The target is a DUF1876 domain-containing protein from an unclassified Streptomyces, and the problem it poses is one of charge. The site mixes acidic and basic side chains at close range, so a binder must match each charge with its opposite while still finding enough surface to rest on. No experiment was done: the structures and the binding outcomes alike were computed by a model.

Target sequence: MVEVAGWHVEIEFDEDETHTKAAALLRLRDGAELRAHGKATRDRKDPDERRIGEELAGARALTDLAEQLTAKAQGEVKELRRQ

Starting sequence of the 77-residue minibinder: SEQEEAEARVLRELREFAEDIRTRPPQSEEDEDEVDRRFDYLRAKMGRIGASAELYAFRSSLYDLFMAKSREWRARQ

A model of the two together, with the target as the first chain:
């Protein structure tokens, strides 16, 4: 039997005149909650700049999340090898 | 060990940063930019040392605090 497992990553944006900031949240089955952040700077007030800003900020938040997941997994591997 | 010492130094920097955010929260866009630069500096340092998940969690909590302080300041404008 094959079980399907997955993650849900929620990303929220906080916009001001010059910045798009992203916050990503991932809740893992072991109860861990990882919160990650990214930002993009906008020089112009342009609808395309807002969309691109969200894409960049979101991507940077996901990169931050990936680093946290890597650190978590590496720590767990070290703990298993110590036992 | 060398890794434990590197972790301790970063933790000390994060604690100092947390105190700065609480006692001198951002009150301008320039303040926000300076805080963001300090976050970027610490993230790069954490990457170089291979920081633990605990340090990343601390940094993320500080970013949440920074965002809350920024929202408070902006609400007063």
């Amino acid at each position: 039997m094959v079980e399907v497992a997955g993650w849900h990553v929620e990303i929220e944006f906080d916009e001001d005149e010059t910045h798009t900031k992203a916050a990503a949240l991932l809740r893992l089955r072991d109860g861990a909650e990882l919160r990650a952040h990214g930002k993009a700077t906008r020089d112009r007030k342009d609808p395309d700049e807002r969309r691109i800003g969200e894409e960049l900020a979101g991507a940077r938040a996901l990169t931050d999340l990936a680093e946290q997941l890597t650190a978590k997994a590496q720590g767990e591997v070290k703990e298993l090898r110590r036992q | 060990s060398e890794q434990e010492e590197a972790e301790a130094r970063v933790l000390r920097e994060l604690r100092e940063f947390a105190e700065d955010i609480r006692t001198r929260p951002p009150q301008s866009e320039e303040d926000e930019d300076e805080v963001d630069r300090r976050f970027d500096y610490l993230r790069a340092k954490m990457g170089r040392i291979g920081a633990s998940a605990e340090l990343y969690a601390f940094r993320s909590s500080l970013y949440d605090l920074f965002m809350a302080k920024s929202r408070e300041w902006r609400a007063r404008q």

On the target, strands and a nearby loop present Asp14, Asp16, His19, Lys21, Arg35, His37 and Lys39. Beside them, a helix offers Asp64, Glu67, Gln68, Ala71 and Lys72. The binder met this surface with its second and third helices. From helix 2, Asp36 paired with the target's Lys21 and Lys39, Asp33 hydrogen-bonded to His19, and Arg43 paired with Glu67. From helix 3, Tyr56 lay against Glu67, Gln68 and Ala71, Ser60 and Asp64 engaged Arg35, Tyr63 covered His37, and Arg71 and Arg74 paired with Asp14 and Asp16. Each candidate below was compared with the parent, the best design so far.

The first candidate carried Ala51→Trp, in the loop before helix 3, where the small alanine only grazed the target's Ala71. Per the model, binding after Ala51→Trp, relative to the parent, moved sharply downward, and the parent was kept. The tryptophan did reach Leu34, Ala71 and Lys72, but Asp33 lost its hydrogen bond to His19, and Ala53 and Tyr56 each lost a contact. The likely reason is size: the bulky ring seems to have gained surface at its neighbors' expense.

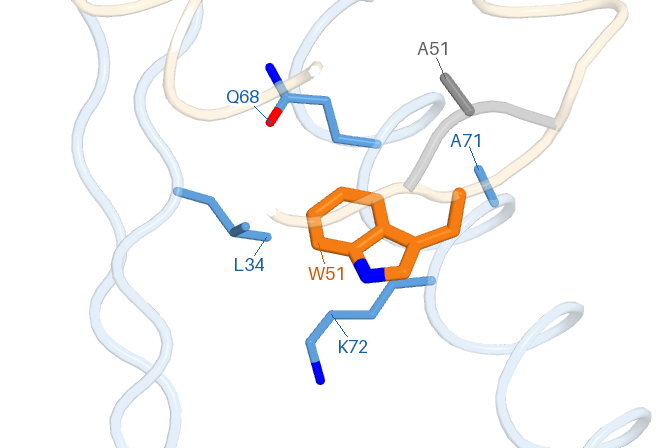
Close-up of Ala51→Trp, the old binder laid onto the new pose, with the old side chain in gray, the new one in orange, and the target's Leu34, Gln68, Ala71 and Lys72 in blue. Here and below, any dashes link polar atoms that lie close in one sampled model; the text counts only contacts that most of the models share.

The second candidate carried Tyr56→Ile in helix 3, replacing the aromatic ring that lay against the target's Glu67, Gln68 and Ala71. Once Tyr56→Ile was made, the binder was predicted to grip the target more loosely than the parent did, so the mutation was dropped. Isoleucine kept only the contact with Gln68, and Arg43 lost its salt bridge with Glu67. The smaller side chain probably covered too little of the target's helix.

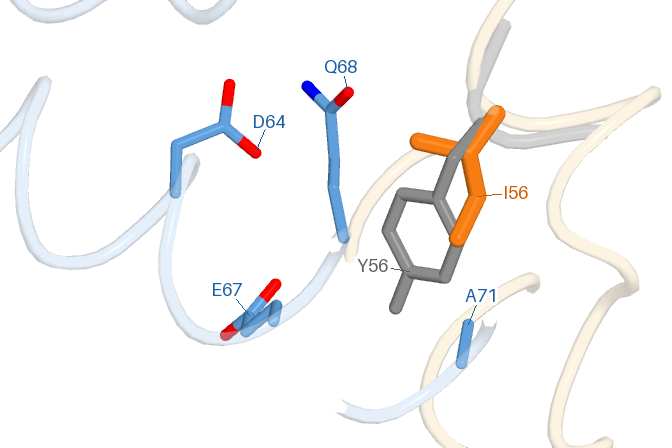
Close-up of Tyr56→Ile, with the target's Asp64, Glu67, Gln68 and Ala71.

The third candidate carried Gly47→Lys, near the end of helix 2, where glycine had no steady contact with the target. An annotation of Gly47→Lys would read: probably a better binder. It became the new parent. Lys47 lay against the target's Glu67 and formed a salt bridge with it. The gain probably came from a side chain long enough to reach Glu67, though this comparison could not separate the effect of reach from that of charge.

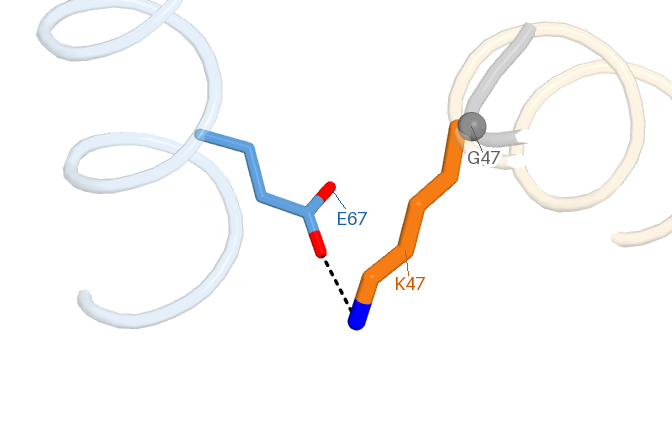
Close-up of Gly47→Lys, with the target's Glu67.

The fourth candidate carried Glu29→Arg, at the start of helix 2, where glutamate sat near the target's Glu17, like charge facing like. When Glu29→Arg was introduced, the modelled complex with the target was tighter, and the mutation was carried forward. Arg29 formed a salt bridge with Asp16 and both touched and hydrogen-bonded to His19. Elsewhere, Asp40 gained a salt bridge with Lys39, and Arg74 now paired with Asp14. Reversing the charge beside an acidic patch is the likely cause.

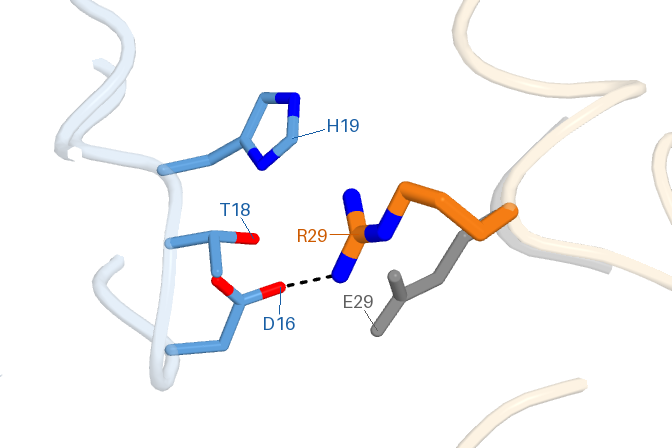
Close-up of Glu29→Arg, with the target's Asp16, Thr18 and His19.

The fifth candidate carried Ser61→Arg in helix 3, at a serine with no steady contact with the target. Were the binder to take on Ser61→Arg, the predicted result would be essentially no change in binding, and the parent stood. The arginine found no steady partner either, which fits the flat result, although Arg74 lost its salt bridge with Asp14.

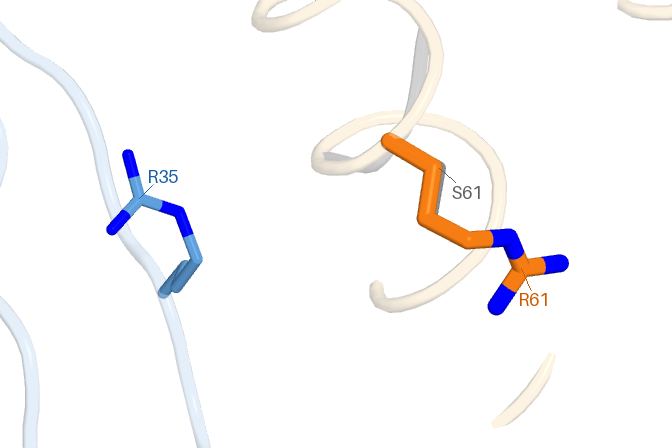
Close-up of Ser61→Arg, with the target's Arg35.

The sixth candidate carried Met46→Val in helix 2, at another position without steady target contact. The binder carrying Met46→Val was predicted to match the parent, more or less, in binding the target, and the mutation was not kept. Valine made no steady contact of its own. Asp33 lost its hydrogen bond to His19, yet the prediction hardly moved, and the contacts do not explain why.

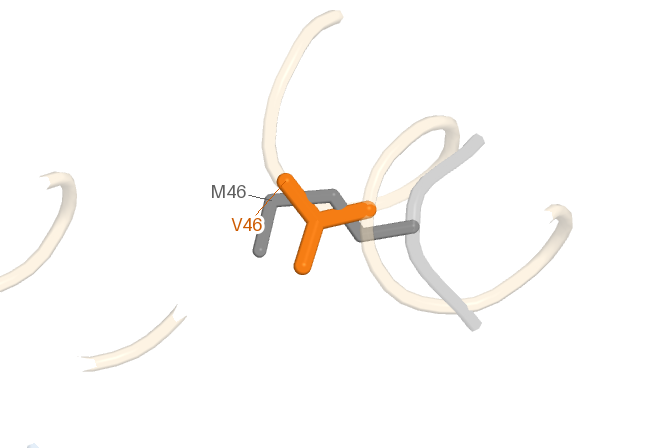
Close-up of Met46→Val, with no target residue close enough to be drawn.

The seventh candidate combined Arg29→Asp/Ala53→Ser/Tyr63→Thr/Arg71→Trp. In the parent, Arg29 engaged Asp16 and His19, Ala53 rested on Lys72, Tyr63 covered His37, and Arg71 paired with Asp14. Per the model, binding after these four mutations, relative to the parent, moved far downward, and the parent was retained. The model gave no trustworthy placement for the complex, so no new contacts can be read. Two arginines that faced target acids were lost together, a plausible contributor, but the four effects cannot be separated.

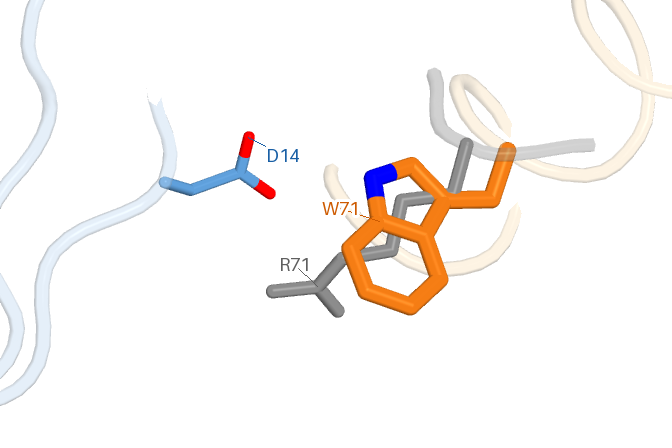
Close-up of Arg71→Trp, the variant laid onto the earlier design's pose, with the target's Asp14.

The eighth candidate carried Ser60→Gly in helix 3. The serine hydrogen-bonded to the backbone of the target's Arg35 and to Gln68, and also lay against Arg35. Once Ser60→Gly was made, the binder was expected to grip the target more loosely than the parent did, and the parent was unchanged. Glycine merely skimmed Arg35 and His37, and Tyr56 lost its contact with Glu67. The probable reason is that glycine has no side chain with which to replace the hydrogen bonds.

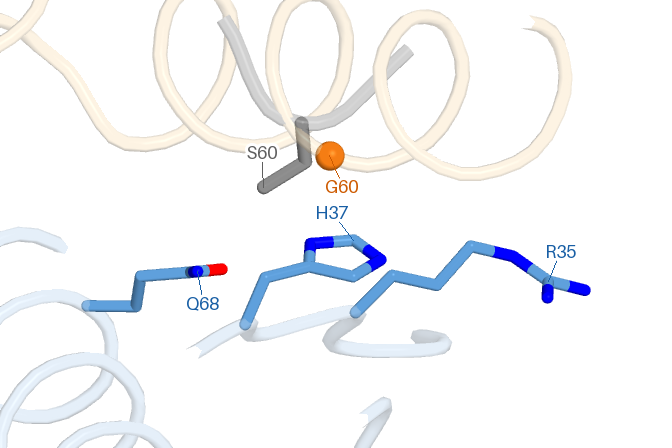
Close-up of Ser60→Gly, with the target's Arg35, His37 and Gln68.

The ninth candidate combined Asp40→Glu/Arg43→Gly/Tyr56→His/Tyr63→Val. Asp40 paired with the target's Lys39. Arg43 paired with Asp64 and hydrogen-bonded to the backbone of His37. Tyr56 spanned Glu67, Gln68 and Ala71, and Tyr63 covered His37. An annotation of this set would read: probably a worse binder. It was set aside. Glu40 kept the salt bridge and Val63 still touched His37, but Gly43 had no steady contact and His56 kept only Gln68. The lost contacts at 43 and 56 may account for the drop, though the set does not say how much each mattered.

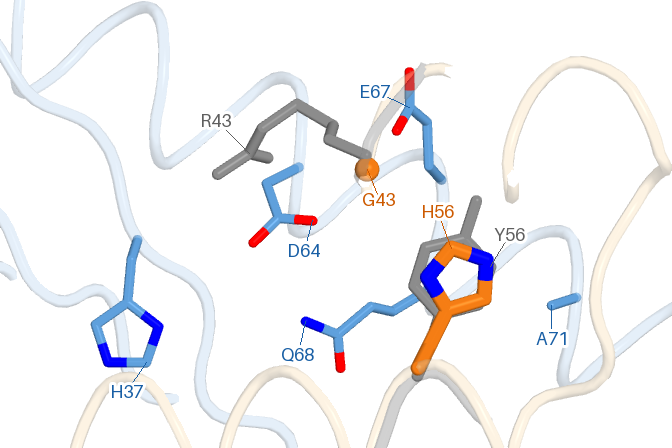
Close-up of Tyr56→His and Arg43→Gly, with the target's His37, Asp64, Glu67, Gln68 and Ala71.

The tenth candidate carried Phe66→His in helix 3, where phenylalanine came only marginally near the target's Lys21. When Phe66→His was introduced, the modelled complex with the target was about the same, and the parent kept its phenylalanine. His66 formed a hydrogen bond to Lys21, but that one polar contact apparently added little.

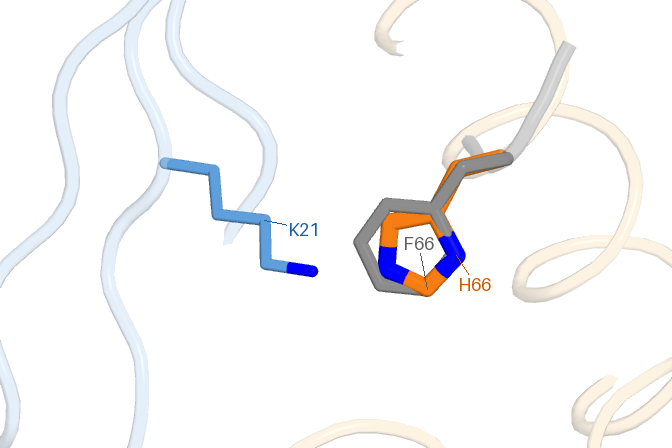
Close-up of Phe66→His, with the target's Lys21.

The eleventh candidate combined Ser52→Ile/Arg59→Tyr/Ser60→Asn/Met67→Tyr. Ser52 grazed Ala71, Arg59 paired with Asp64, Ser60 held Arg35 and Gln68, and Met67 lay against Asp14 and Lys21. Were the binder to take on these four mutations, the predicted result would be a large loss of binding, and none was kept. Asn60 preserved the serine's hydrogen bonds and added one to His37, while Tyr67 exchanged Asp14 for His37. Tyr59, however, had no steady contact. Losing the charge pair with Asp64 may have contributed, but no single mutation can be blamed.

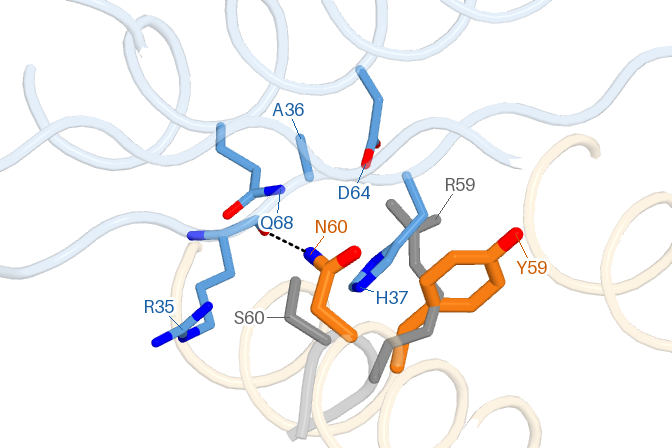
Close-up of Ser60→Asn and Arg59→Tyr, with the target's Arg35, Ala36, His37, Asp64 and Gln68.

The twelfth candidate carried Tyr63→Phe in helix 3, a change that removed only the hydroxyl from the ring lying on the target's His37. The binder carrying Tyr63→Phe was predicted to underperform the parent in binding the target, and tyrosine stayed. Phe63 still covered His37, and Arg74 even gained contact with Asp16, so the listed contacts do not explain the loss. The missing polar group is a possible cause.

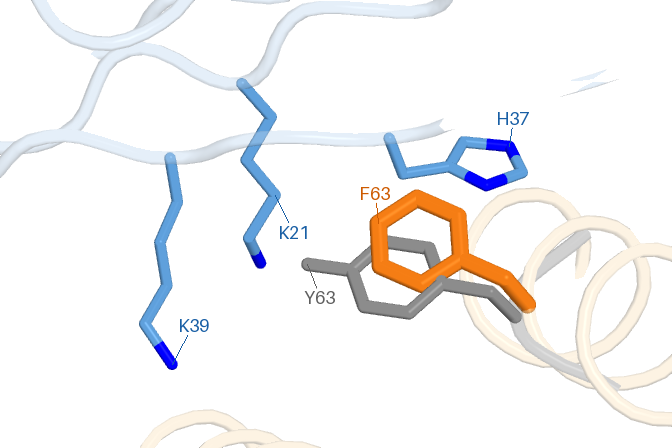
Close-up of Tyr63→Phe, with the target's Lys21, His37 and Lys39.

The thirteenth candidate combined Arg29→Lys/Asp36→Ile/Arg43→Gly/Ala53→Gly. Arg29 engaged Asp16 and His19, Asp36 paired with Lys21 and lay against Lys39, Arg43 paired with Asp64, and Ala53 rested on Lys72. Per the model, binding after this set, relative to the parent, moved far downward, and the parent held. Again there was no dependable pose from which to read contacts. Arg29→Lys preserved the charge, whereas Asp36→Ile and Arg43→Gly each removed one. Those losses are plausible causes, but they were not isolated.

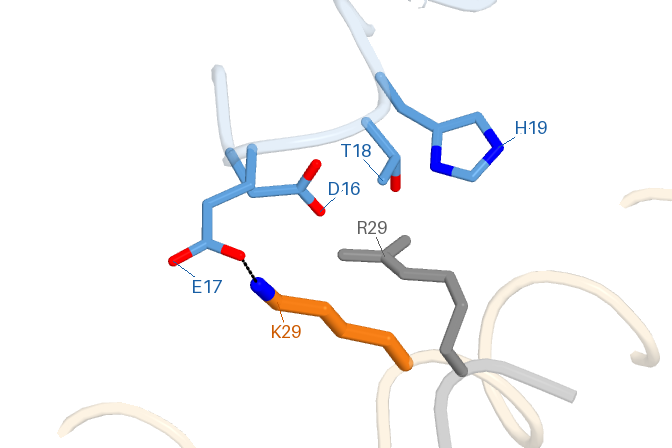
Close-up of Arg29→Lys, with the target's Asp16, Glu17, Thr18 and His19.

The fourteenth candidate combined Arg9→Glu/Asp31→Glu/Phe39→Leu/Phe66→His. Arg9 in helix 1 and Asp31 and Phe39 in helix 2 had no steady target contact, and Phe66 sat at the margin of Lys21. Once these mutations were made, the binder was predicted to grip the target more tightly than the parent did, and all four were carried forward. The new residues made no firm contacts themselves. Instead, Glu32 gained a salt bridge with Lys21, and Arg71 now touched Asp14 as well as pairing with it. Phe66→His alone had been about neutral, and the other three were never tested singly, so the source of the gain remains open.

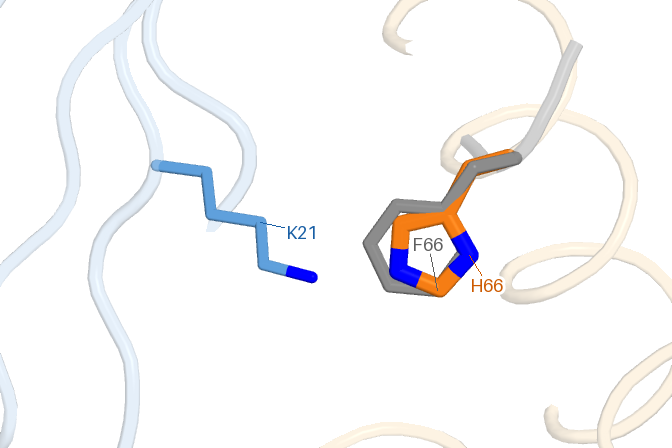
Close-up of Phe66→His in the four-mutation candidate, with the target's Lys21.

The fifteenth candidate carried His66→Tyr, at the histidine just acquired, which was only loosely near Lys21. An annotation of His66→Tyr would read: probably a neutral change. The parent kept His66. Tyr66 formed a hydrogen bond to Lys21, and as with histidine earlier, that contact brought no clear predicted benefit.

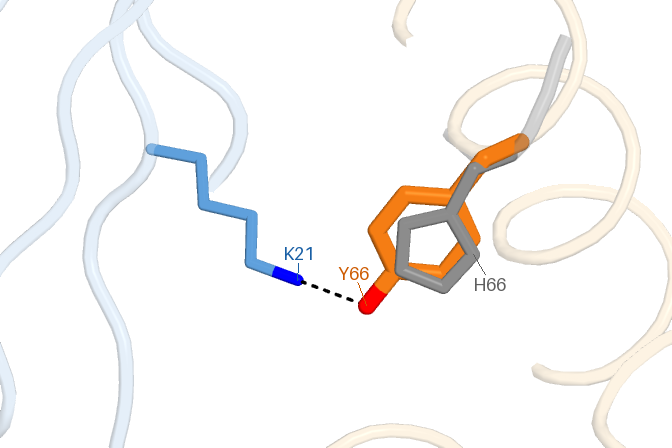
Close-up of His66→Tyr, with the target's Lys21.

The sixteenth candidate carried Lys47→Leu in helix 2, removing the charge that paired with the target's Glu67. When Lys47→Leu was introduced, the modelled complex with the target was not appreciably different, and Lys47 remained. Leucine still lay against Glu67, although Arg29 lost its hydrogen bond to His19. Contact at this position therefore seems to matter more than the charge pair.

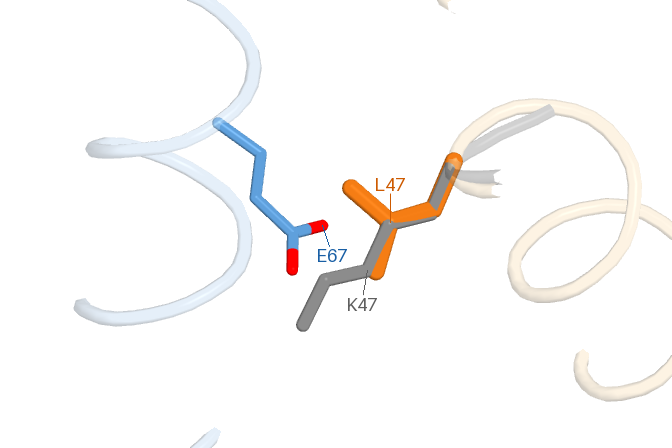
Close-up of Lys47→Leu, with the target's Glu67.

The seventeenth candidate carried Asp36→Lys in helix 2, where aspartate paired with the target's Lys21 and lay against Lys39. Were the binder to take on Asp36→Lys, the predicted result would be a large loss of binding, and the parent remained. The model found no credible pose. The likely reason is repulsion, since the change set a positive charge before two target lysines.

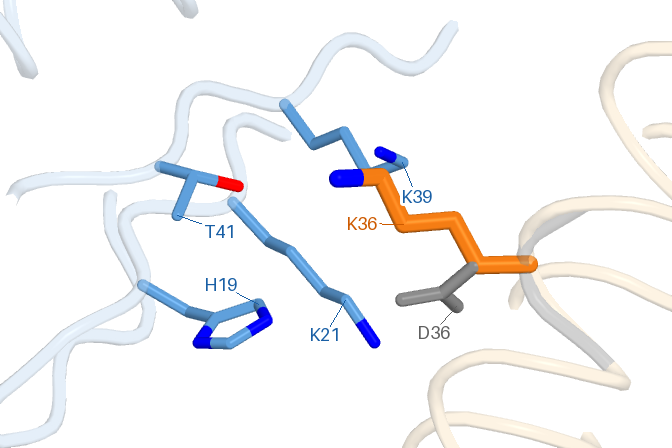
Close-up of Asp36→Lys, the variant laid onto the earlier design's pose, with the target's His19, Lys21, Lys39 and Thr41.

The best design overall was thus the parent established by the fourteenth candidate. It carried Arg9→Glu, Glu29→Arg, Asp31→Glu, Phe39→Leu, Gly47→Lys and Phe66→His, and was predicted to bind far better than the starting design.

Sequence of the best design: SEQEEAEAEVLRELREFAEDIRTRPPQSREEEDEVDRRLDYLRAKMKRIGASAELYAFRSSLYDLHMAKSREWRARQ

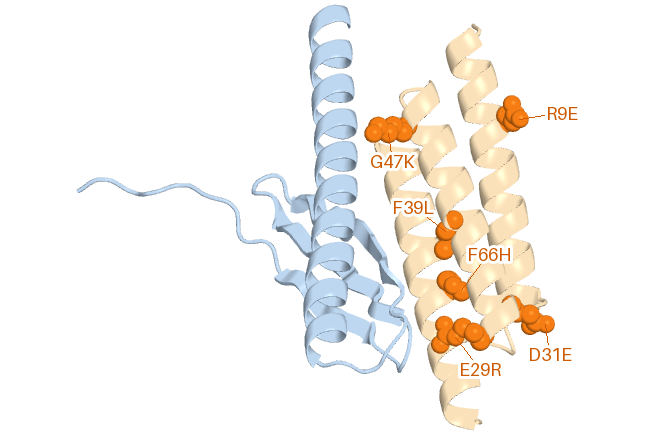
The whole final complex, with the target in pale blue, the binder in pale orange, and the side chains that differ from the start as orange spheres.

What this target wants, as far as the predictions go, is a binder whose charges mirror its own. They favor an acid at position 36, facing Lys21 and Lys39; lysine there was strongly disfavored. They favor arginine at 29, near Asp16 and His19, over the original glutamate; lysine and aspartate were tried only within sets that fared badly. Arginines at 43, 59 and 71 pair with Asp64, Glu67 and Asp14, and every set that replaced one of them was predicted to be worse, though none was tested alone.

Between the charges, the predictions favor tyrosine at 56, broad enough to span Glu67, Gln68 and Ala71, and tyrosine at 63 over His37, where even phenylalanine fell short. Position 60 needs a side chain that can hydrogen-bond to Arg35 and Gln68. Serine served, glycine did not, and asparagine kept the bonds but appeared only in a failing set. Position 47 needs reach toward Glu67, which lysine and leucine supplied about equally well. Position 66 tolerated phenylalanine, histidine and tyrosine with little predicted difference.

The changes to avoid are a bulky tryptophan at 51, a positive charge facing the target's lysines, and the loss of side chains that already hold the surface. A new contact is not a gain in itself: tryptophan at 51 made several, and the binder was still predicted to be much worse.